# A nanobody against acylphosphatase, edit by edit

The target is acylphosphatase from *Thiobacillus denitrificans*.

Target sequence: MKTLHLQIEGRVQGVWFRESMRREAERLGVDGWVRNRPDGSVEAVVQGTDEAVAALVAWAKMGPPLAHVERVDLSETEGEYSGFEKRSD

Starting nanobody, numbered sequentially rather than by an antibody scheme: EVQLVESGGGLVQPGGSLTLSCAASGFTVSRYFNAWYRQAPGKKRELVAGITRSGRTYYMDSVKGRFTISRDNAKNSVYLQMNSLRAEDTAVYYCATVRWLRGSSGSITDVYVLWGQGTLVTVSS

Structure prediction before any mutation:
């Protein structure tokens, strides 16, 4: 079980990123959350098996159709999550 | 040298079928998440289907029920069976392997995708 924090940089807000990520996480069996940050980035926590988490990170590097993802920074974090939540903050 | 090589693309009529193949060399494909992506002209590359190490499958909504991803571990290959093809399925299809790196602590430090060269599927009457 892996829990990763993702800092997602680029043209990533206003492009359906959070909802798209929630849908992909559901399909891949990944728990956690995603939110927009005031600096224009997207932040997420993703929890699941190594390969499910890696698959979601790989998706995030591409992003939804209108996004332009420049960088995804990974770090290990903690927490217990059930389901994948789209947060408003 | 690690490599993914796609084959099986071509011209097909709406309602037809194709099987795409992806041969991996230089690594064991079943140790990773394997996927097919596609890129239509003027569009961004999108995830179409995936298969886990244990064989659990994933599909984008528009292809579910029509496409089937599979893997033959003895041939170190991944396949995409495409049925009931539609014009909107026209794209270059890419085989992909999602890999990850670990730091000295054992935590994941990076994730990257190994891509094949692509194979063109054209659905046209």
């Amino acid at each position: 079980m892996k829990t990763l924090h993702l800092q997602i940089e680029g043209r990533v807000q206003g492009v359906w990123f959070r909802e798209s990520m929630r849908r992909e996480a559901e399909r891949l069996g990944v728990d956690g959350w995603v939110r927009n940050r005031p600096d224009g980035s997207v932040e997420a926590v993703v929890q699941g098996t190594d390969e499910a988490v890696a698959a979601l990170v790989a998706w995030a590097k591409m992003g939804p159709p209108l996004a332009h993802v420049e960088r995804v920074d990974l770090s290990e974090t903690e927490g217990e999550y059930s389901g994948f939540e789209k947060r408003s903050d | 040298e690690v490599q993914l090589v796609e084959s099986g693309g071509g011209l097909v009529q709406p309602g037809g079928s194709l099987t795409l193949s992806c041969a991996a060399s230089g690594f064991t494909v079943s140790r990773y998440f394997n996927a097919w992506y596609r890129q239509a002209p003027g569009k961004k590359r999108e995830l179409v289907a995936g298969i886990t190490r244990s064989g659990r499958t994933y599909y984008m909504d528009s292809v579910k029920g029509r496409f089937t991803i599979s893997r033959d571990n003895a041939k170190n290959s991944v396949y995409l069976q495409m049925n009931s093809l539609r014009a909107e399925d026209t794209a270059v299809y890419y085989c992909a392997t999602v890999r990850w790196l670990r730091g000295s602590s054992g935590s994941i430090t990076d994730v990257y995708v190994l891509w094949g060269q692509g194979t063109l599927v054209t659905v046209s009457s």

All structures and binding changes described here are computational predictions, not experimental observations.

## Step 1: F33L, Y58N and G106Q

When F33L, Y58N and G106Q enter the starting nanobody, our first working design, predicted binding is greatly weakened. In CDR1, Phe33 rests against the target's Leu28 and Ala55, whereas leucine meets Glu51 instead. In CDR2, Tyr58 lies against target Arg27 and Leu28, which asparagine only grazes. The binder's Gln106 keeps the backbone hydrogen bond to target Lys2, so the lost aromatic cover over Leu28 is the likelier cause. The edits are dropped.

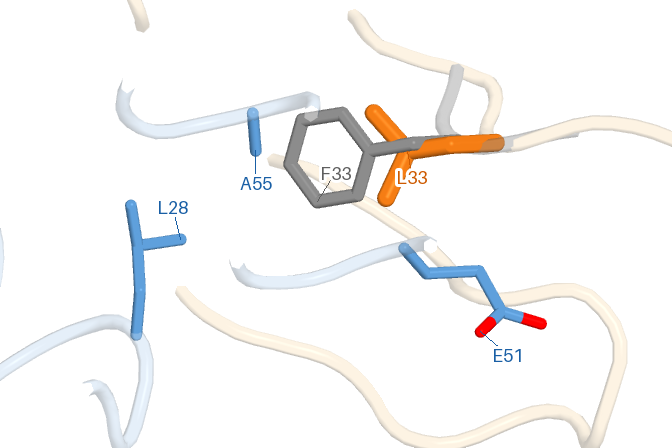
F33L, with the old side chain in gray, the new one in orange, and target Leu28, Glu51 and Ala55 in blue. Dashes in these pictures mark polar contacts in a single prediction; only those that persist from model to model count as bonds in the text.

## Step 2: R56W and V111R

The variant carrying R56W and V111R is predicted to bind far less tightly than the working design and is set aside. Val111, in CDR3, sits on a nonpolar patch of target helix formed by Ala54, Val57 and Ala58. The binder's Arg56 merely brushes target Arg27, Leu28 and Gly29. The variant cannot be placed reliably, so its contacts are unknown, but a long, charged arginine seems ill suited to that patch.

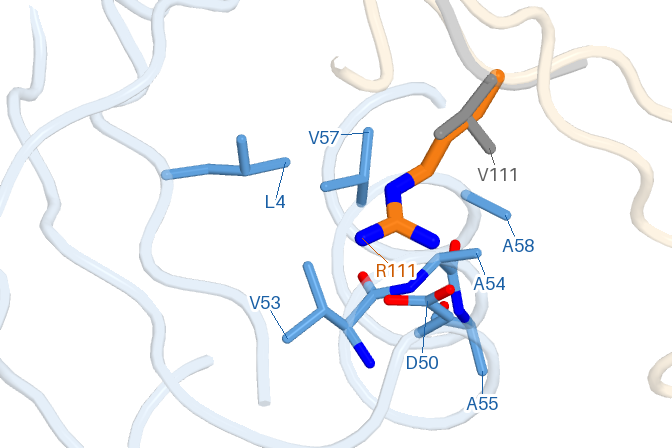
V111R overlaid on the working design's pose, near target Val53, Ala54, Val57 and Ala58.

## Step 3: R102W and V111T

With R102W and V111T, binding would be expected to suffer badly, and neither is kept. The binder gives up the salt bridge from Arg102 to target Asp50, along with an unfavorable approach to Lys2. Threonine resembles valine in shape but would bring a hydroxyl to the nonpolar helix face. No dependable binding mode emerges, and either edit could be responsible.

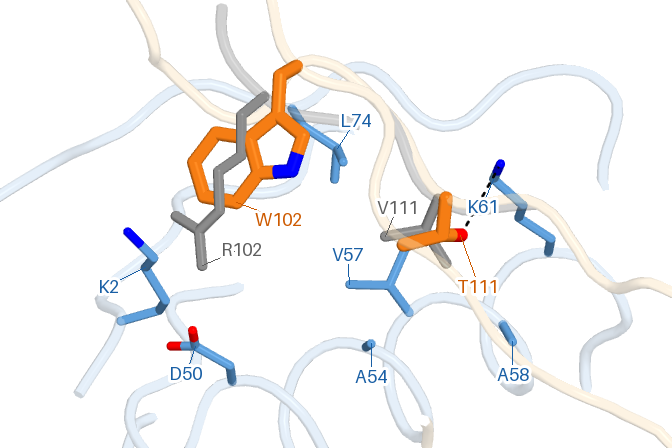
V111T and R102W, with target residues including Lys2, Asp50, Ala54, Val57 and Ala58.

## Step 4: Y58Q, S107Q and V111Y

After Y58Q, S107Q and V111Y, computed affinity is much lower, so the working design stands. The edits replace Tyr58 beside target Arg27 and Leu28, Ser107 beside target Glu76, and Val111 on the helix. Tyrosine may be too bulky for valine's place, although the variant's uncertain position and the accompanying edits leave that unproven.

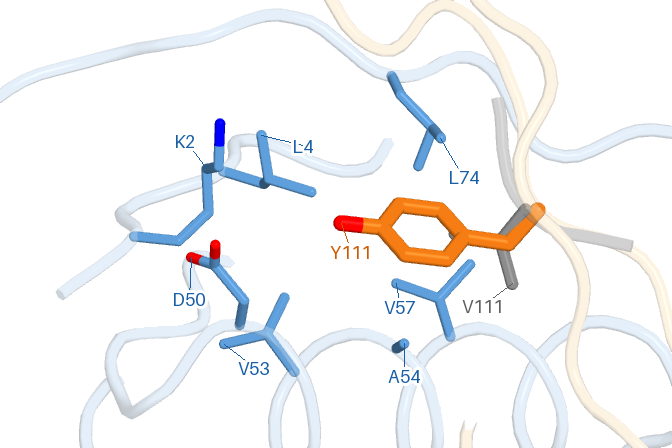
V111Y among target residues including Leu4, Val53, Ala54, Val57 and Leu74.

## Step 5: V111A

Following V111A alone, the nanobody is predicted to bind more weakly. Alanine keeps the backbone hydrogen bond to target Lys61 and still touches Ala54 and Val57, but it no longer reaches Ala58. This isolated edit suggests that being nonpolar is not enough: the side chain also needs the bulk to cover the patch. Val111 stays.

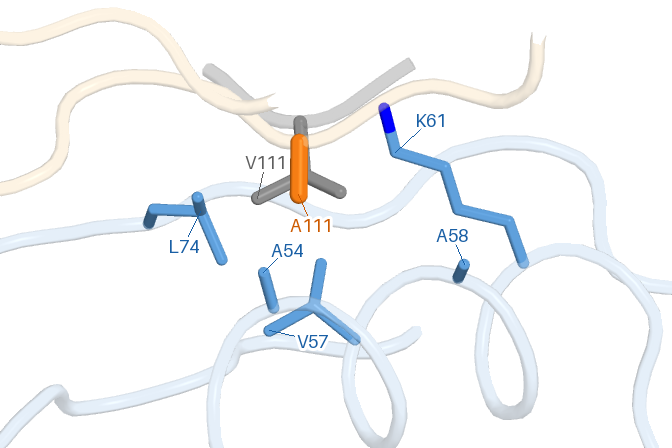
V111A beside target Ala54, Val57, Ala58, Lys61 and Leu74.

## Step 6: R56E, Y58R and S107E

When R56E, Y58R and S107E are introduced, modelled binding is weakened, and they are discarded. Arg58 retains tyrosine's contact with target Leu28 but loses Arg27, plausibly because like charges repel. The binder's Glu56 finds no lasting partner, and its Glu107 puts a negative charge against target Glu76. Farther away, framework Arg45 leaves target Met62. Any of these changes could contribute.

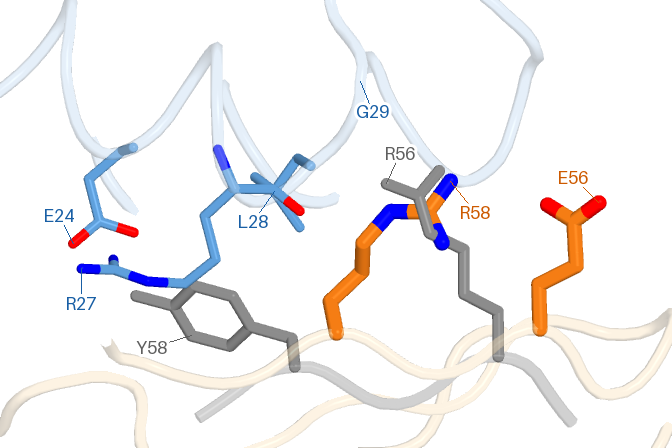
Y58R and R56E with target Glu24, Arg27, Leu28 and Gly29.

## Step 7: R53Y, R56V and G106Y

The R53Y, R56V and G106Y variant binds far less tightly in the prediction and is not retained. In the working design, Arg53 lies along target Glu51, holding it through a salt bridge and a backbone hydrogen bond, while the Gly106 backbone bonds to target Lys2. Tyrosine cannot supply that salt bridge, but without a trustworthy structure the loss cannot be traced to one edit.

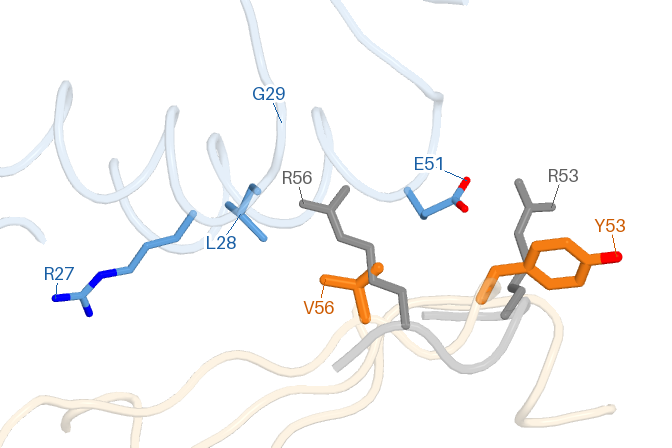
R53Y and R56V with target Arg27, Leu28, Gly29 and Glu51.

## Step 8: R53S, V98I and R102G

With R53S, V98I and R102G, binding would be expected to improve, and this variant becomes the working design. Ser53 trades the salt bridge with target Glu51 for a hydrogen bond and preserves the backbone bond. Ile98, one carbon larger than valine, adds target Ala55 to its contacts with Ala54 and Ala58. Gly102 forfeits the salt bridge to target Asp50 but removes a positive charge near Lys2. The binder's Phe33 also takes over from Thr52 against Glu51.

Fuller helix coverage and less repulsion are both reasonable explanations, though no edit is tested alone.

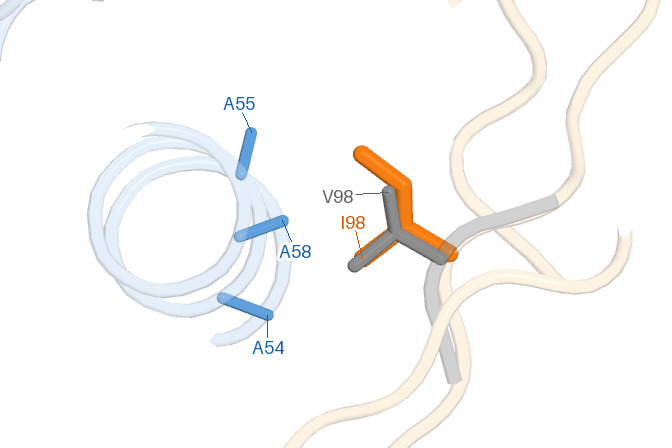
V98I beside target Ala54, Ala55 and Ala58.

## Step 9: S53Y

After S53Y, predicted affinity is lower. Serine hydrogen-bonds to target Glu51 through both backbone and side chain, whereas tyrosine makes only glancing contact. The binder's Ile108 also slips off target Asp50. Serine and tyrosine each carry a hydroxyl, so the difference probably lies in geometry, with the ring holding that group too far out. Ser53 remains.

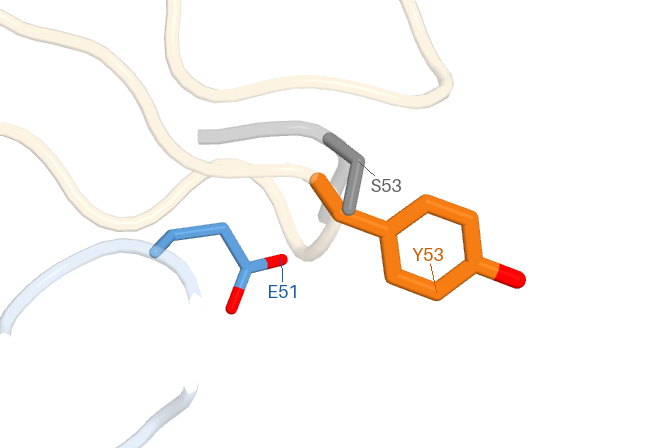
S53Y next to target Glu51.

## Step 10: Y59Q, I98Y and S107R

Following Y59Q, I98Y and S107R, the nanobody is modelled to bind much more weakly, and the edits are rejected. Beforehand, Tyr59 skims target Arg27, Ile98 covers the target's helix alanines, and Ser107 touches target Glu76. Arginine might look like a good partner for that glutamate, but the variant has no reliable arrangement in which to check. Crowding by Tyr98 is one possible cause.

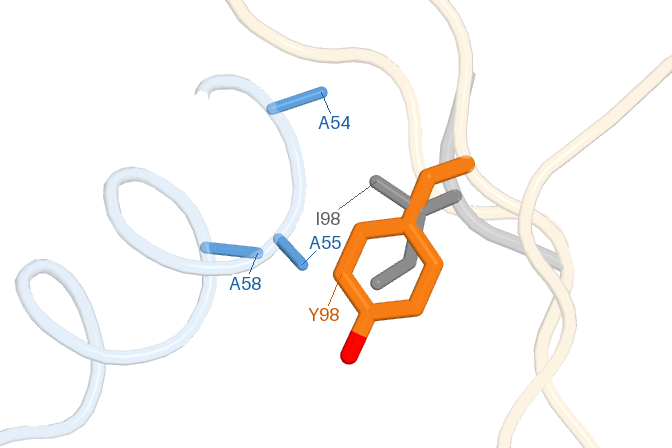
I98Y with target Ala54, Ala55 and Ala58.

## Step 11: I98W

When I98W is introduced on its own, predicted binding is sharply weakened. Isoleucine fits against target Ala54, Ala55 and Ala58, while the tryptophan variant yields no convincing complex. Alanine side chains are so short that a binder can approach the helix closely, and a large, rigid ring probably prevents that approach. Ile98 is kept.

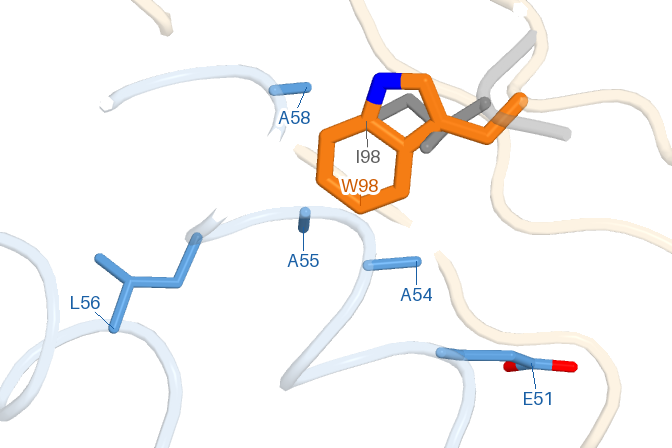
I98W overlaid on the working design's pose, with target Glu51, Ala54, Ala55, Leu56 and Ala58.

## Step 12: Y58M and I98N

The variant with Y58M and I98N is computed to bind far less tightly and is left behind. Met58 preserves the contacts with target Arg27 and Leu28, but polar Asn98 hardly engages the helix alanines, making it the stronger suspect. The rest of CDR3 shifts too. Trp100 leaves target Glu51 for Lys2, Leu4 and a hydrogen bond to the Asp50 backbone, while binder Gly106 and Ile108 lose their holds on Lys2 and Leu4, respectively.

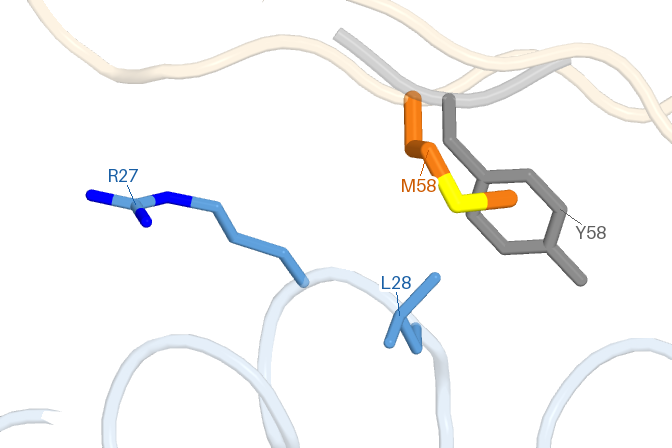
Y58M beside target Arg27 and Leu28.

## Step 13: R31S and Y59F

With R31S and Y59F, binding would be expected to improve, and both join the working design. The direct contacts do not explain why. Arg31 only grazes target Glu51, serine has no consistent partner, and Phe59 brushes target Arg27 just as tyrosine does.

The visible changes lie elsewhere. The binder's Phe33 gains a backbone hydrogen bond to Glu51, and Trp100 moves from Glu51 to target Lys2 and Leu4. Meanwhile, binder Gly106 loses its bond to Lys2, and Ile108 leaves target Asp50. The benefit may therefore be indirect.

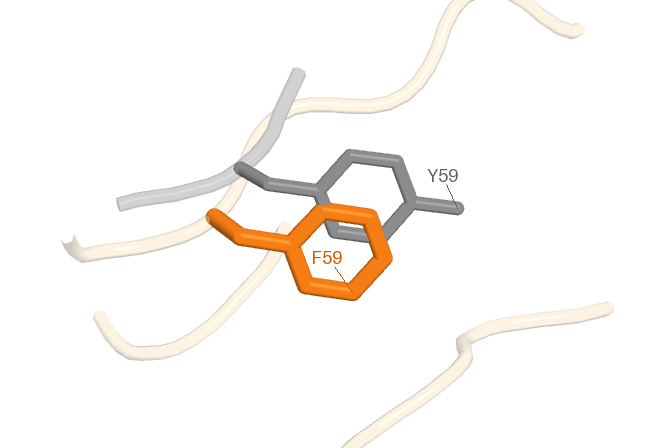
Y59F, with no target residue near enough to be drawn.

## Step 14: Y58A and D110E

After Y58A and D110E, modelled affinity is lower, and the working design is unchanged. Glu110 maintains aspartate's salt bridge with target Lys61. Ala58 touches target Arg27 but gives up tyrosine's contact with Leu28. The binder's Phe59 gains a backbone bond to Arg27, while Trp100 returns to target Glu51, losing Lys2, Leu4 and a bond to the Asp50 backbone. Removing the ring looks the more costly edit, although the longer acid could also disturb CDR3.

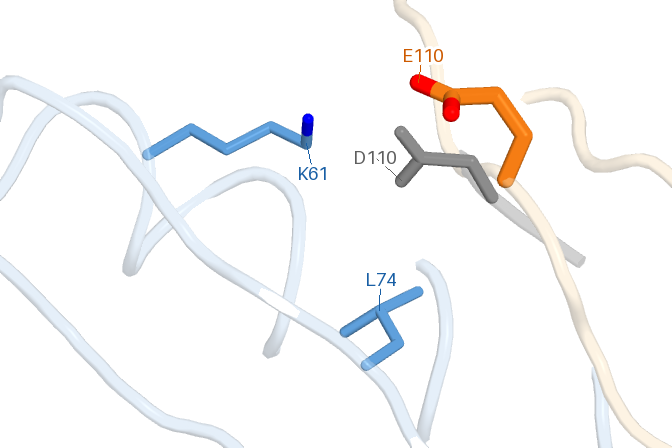
D110E with target Lys61 and Leu74.

## Step 15: T52Y

Following T52Y, the nanobody is predicted to bind more strongly, and the edit is carried forward. Thr52, in CDR2, scarcely reaches target Glu51. Tyrosine lays its ring against Glu51 and Ala52 and hydrogen-bonds to the Leu28 backbone, spanning two helical stretches of the target.

Its neighbors engage as well: Arg56 bonds to the backbone of target Arg27, and Tyr58 touches and hydrogen-bonds to target Glu24. Binder Phe33, Ile98 and Trp100 lose some packing, against target Glu51, Ala55 and Lys2 respectively. Here the gain belongs to a single edit, probably because tyrosine bridges a gap that threonine leaves open.

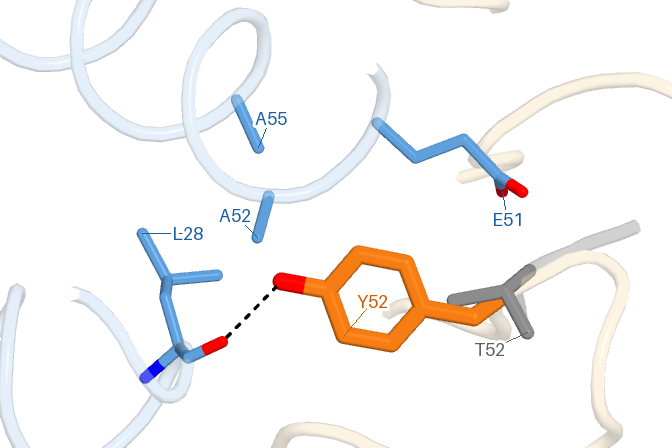
T52Y with target Leu28, Glu51, Ala52 and Ala55.

## Step 16: F33Y, I98V and V113I

When F33Y, I98V and V113I are introduced, computed binding is greatly weakened, and none is adopted. Tyr33 still meets target Ala55 but lacks the backbone hydrogen bond to Glu51. Val98 keeps its contacts with target Ala54 and Ala58, and Ile113 makes firmer contact with Ala58 than valine does. The lost bond may matter, but these modest changes do not fully explain so large a drop.

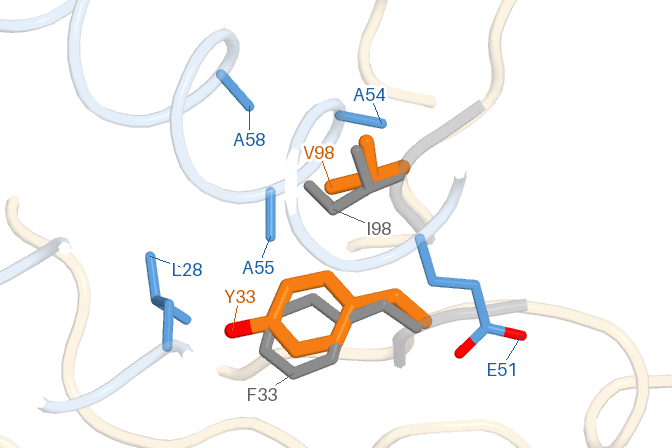
I98V and F33Y with target Leu28, Glu51, Ala54, Ala55 and Ala58.

## Step 17: R56Y, Y58W and I108Y

The R56Y, Y58W and I108Y variant is predicted to bind far less tightly and is dropped. Tyr56 loses arginine's bond to the backbone of target Arg27. Trp58 makes such a bond itself but abandons target Glu24 and Leu28. Ile108 nestles against target Lys2, Leu4 and Asp50, where tyrosine makes no stable contact. The binder's Trp100 shifts toward those residues, while Phe33 and Gly106 lose their backbone bonds. The added rings seem to displace more than they contribute.

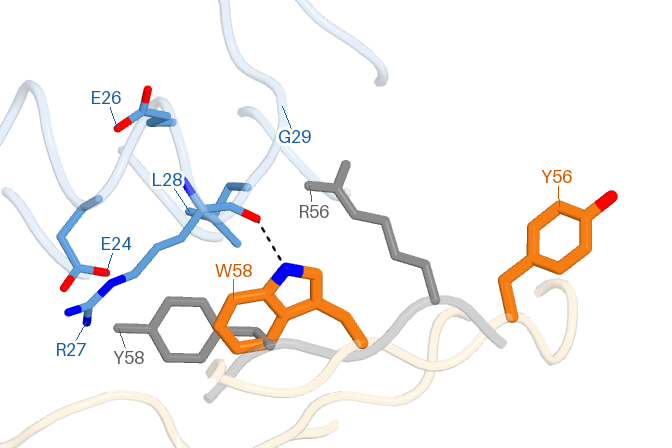
Y58W and R56Y with target Glu24, Glu26, Arg27, Leu28 and Gly29.

## Step 18: S31R, R56H and V113M

With S31R, R56H and V113M, binding would be expected to weaken, so the working design holds. Like serine, Arg31 only skims target Glu51, and Met113 settles against target Ala58. His56, however, loses the bond to the backbone of target Arg27, perhaps for lack of reach, and binder Phe33 loses its backbone bond to Glu51. These losses plausibly outweigh the extra packing.

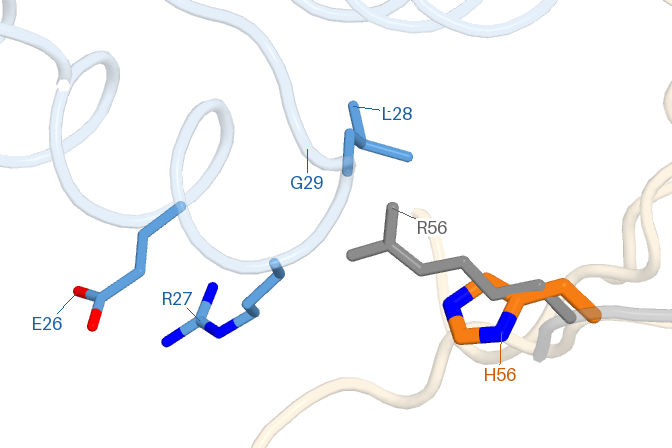
R56H near target Glu26, Arg27, Leu28 and Gly29.

## Step 19: F59E

After F59E, predicted affinity is much lower, and Phe59 stays. Phenylalanine only brushes target Arg27 and glutamate makes no lasting contact, so direct interactions explain little. Nearby, though, binder Arg56 loses its bond to the Arg27 backbone, and Tyr58 no longer lies against target Glu24. An aromatic residue at position 59 may help hold CDR2 in shape.

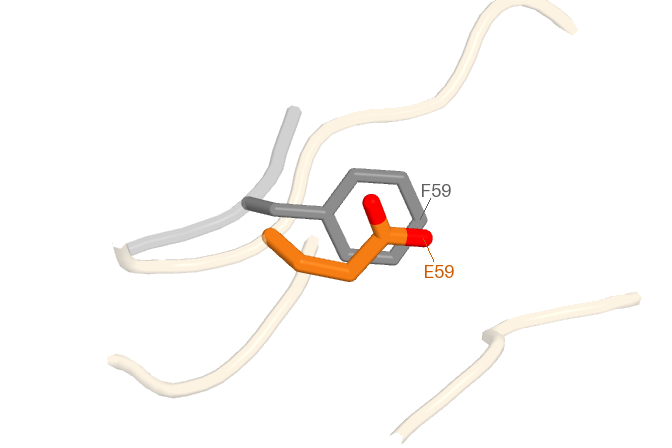
F59E, with no target residue close enough to appear.

## The resulting design

The best design of the series is the one from step 15. It carries R31S, T52Y, R53S, Y59F, V98I and R102G, and its predicted binding is far better than that of the starting nanobody.

Final sequence: EVQLVESGGGLVQPGGSLTLSCAASGFTVSSYFNAWYRQAPGKKRELVAGIYSSGRTYFMDSVKGRFTISRDNAKNSVYLQMNSLRAEDTAVYYCATIRWLGGSSGSITDVYVLWGQGTLVTVSS

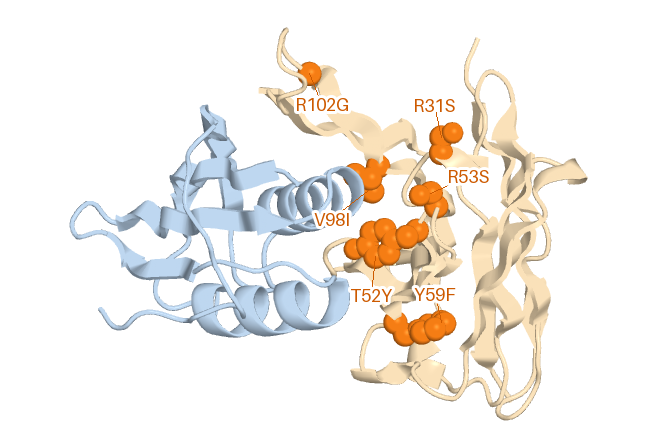
The final complex, with the target in pale blue, the binder in pale orange, and side chains that differ from the start as orange spheres.

## What this target wants from a binder

On the target helix bearing Ala54, Val57 and Ala58, the predictions favor medium-sized, branched, nonpolar side chains: the binder's Ile98 and Val111. Tryptophan at 98 appears too large and alanine at 111 too small. Variants with polar or charged residues at these sites also fare poorly, though always alongside other edits.

Around target Glu51 and Leu28, they favor Tyr52 for its reach and hydrogen bond, a small hydrogen-bonding serine over tyrosine at 53, and retention of Phe33. Toward target Glu24 and Arg27, they favor keeping Arg56 and Tyr58, although neither is tested alone. Phenylalanine is strongly preferred over glutamate at binder position 59, despite hardly meeting the target.

The binder's Trp100 and Ile108 cover the area around target Asp50, and Asp110 pairs with target Lys61. Framework Tyr37, Arg45 and Trp115 surround target Met62, while Lys44 hydrogen-bonds to the target backbone there and in the adjoining loop. Trp100 and these framework residues are never varied, so their importance rests on modelled contacts alone.

Overall, the predictions favor adding bulk where there is a gap to span, as at position 52. They disfavor large rings where the fit is already close, and edits that loosen the hydrogen bonds to target Glu51 and Arg27.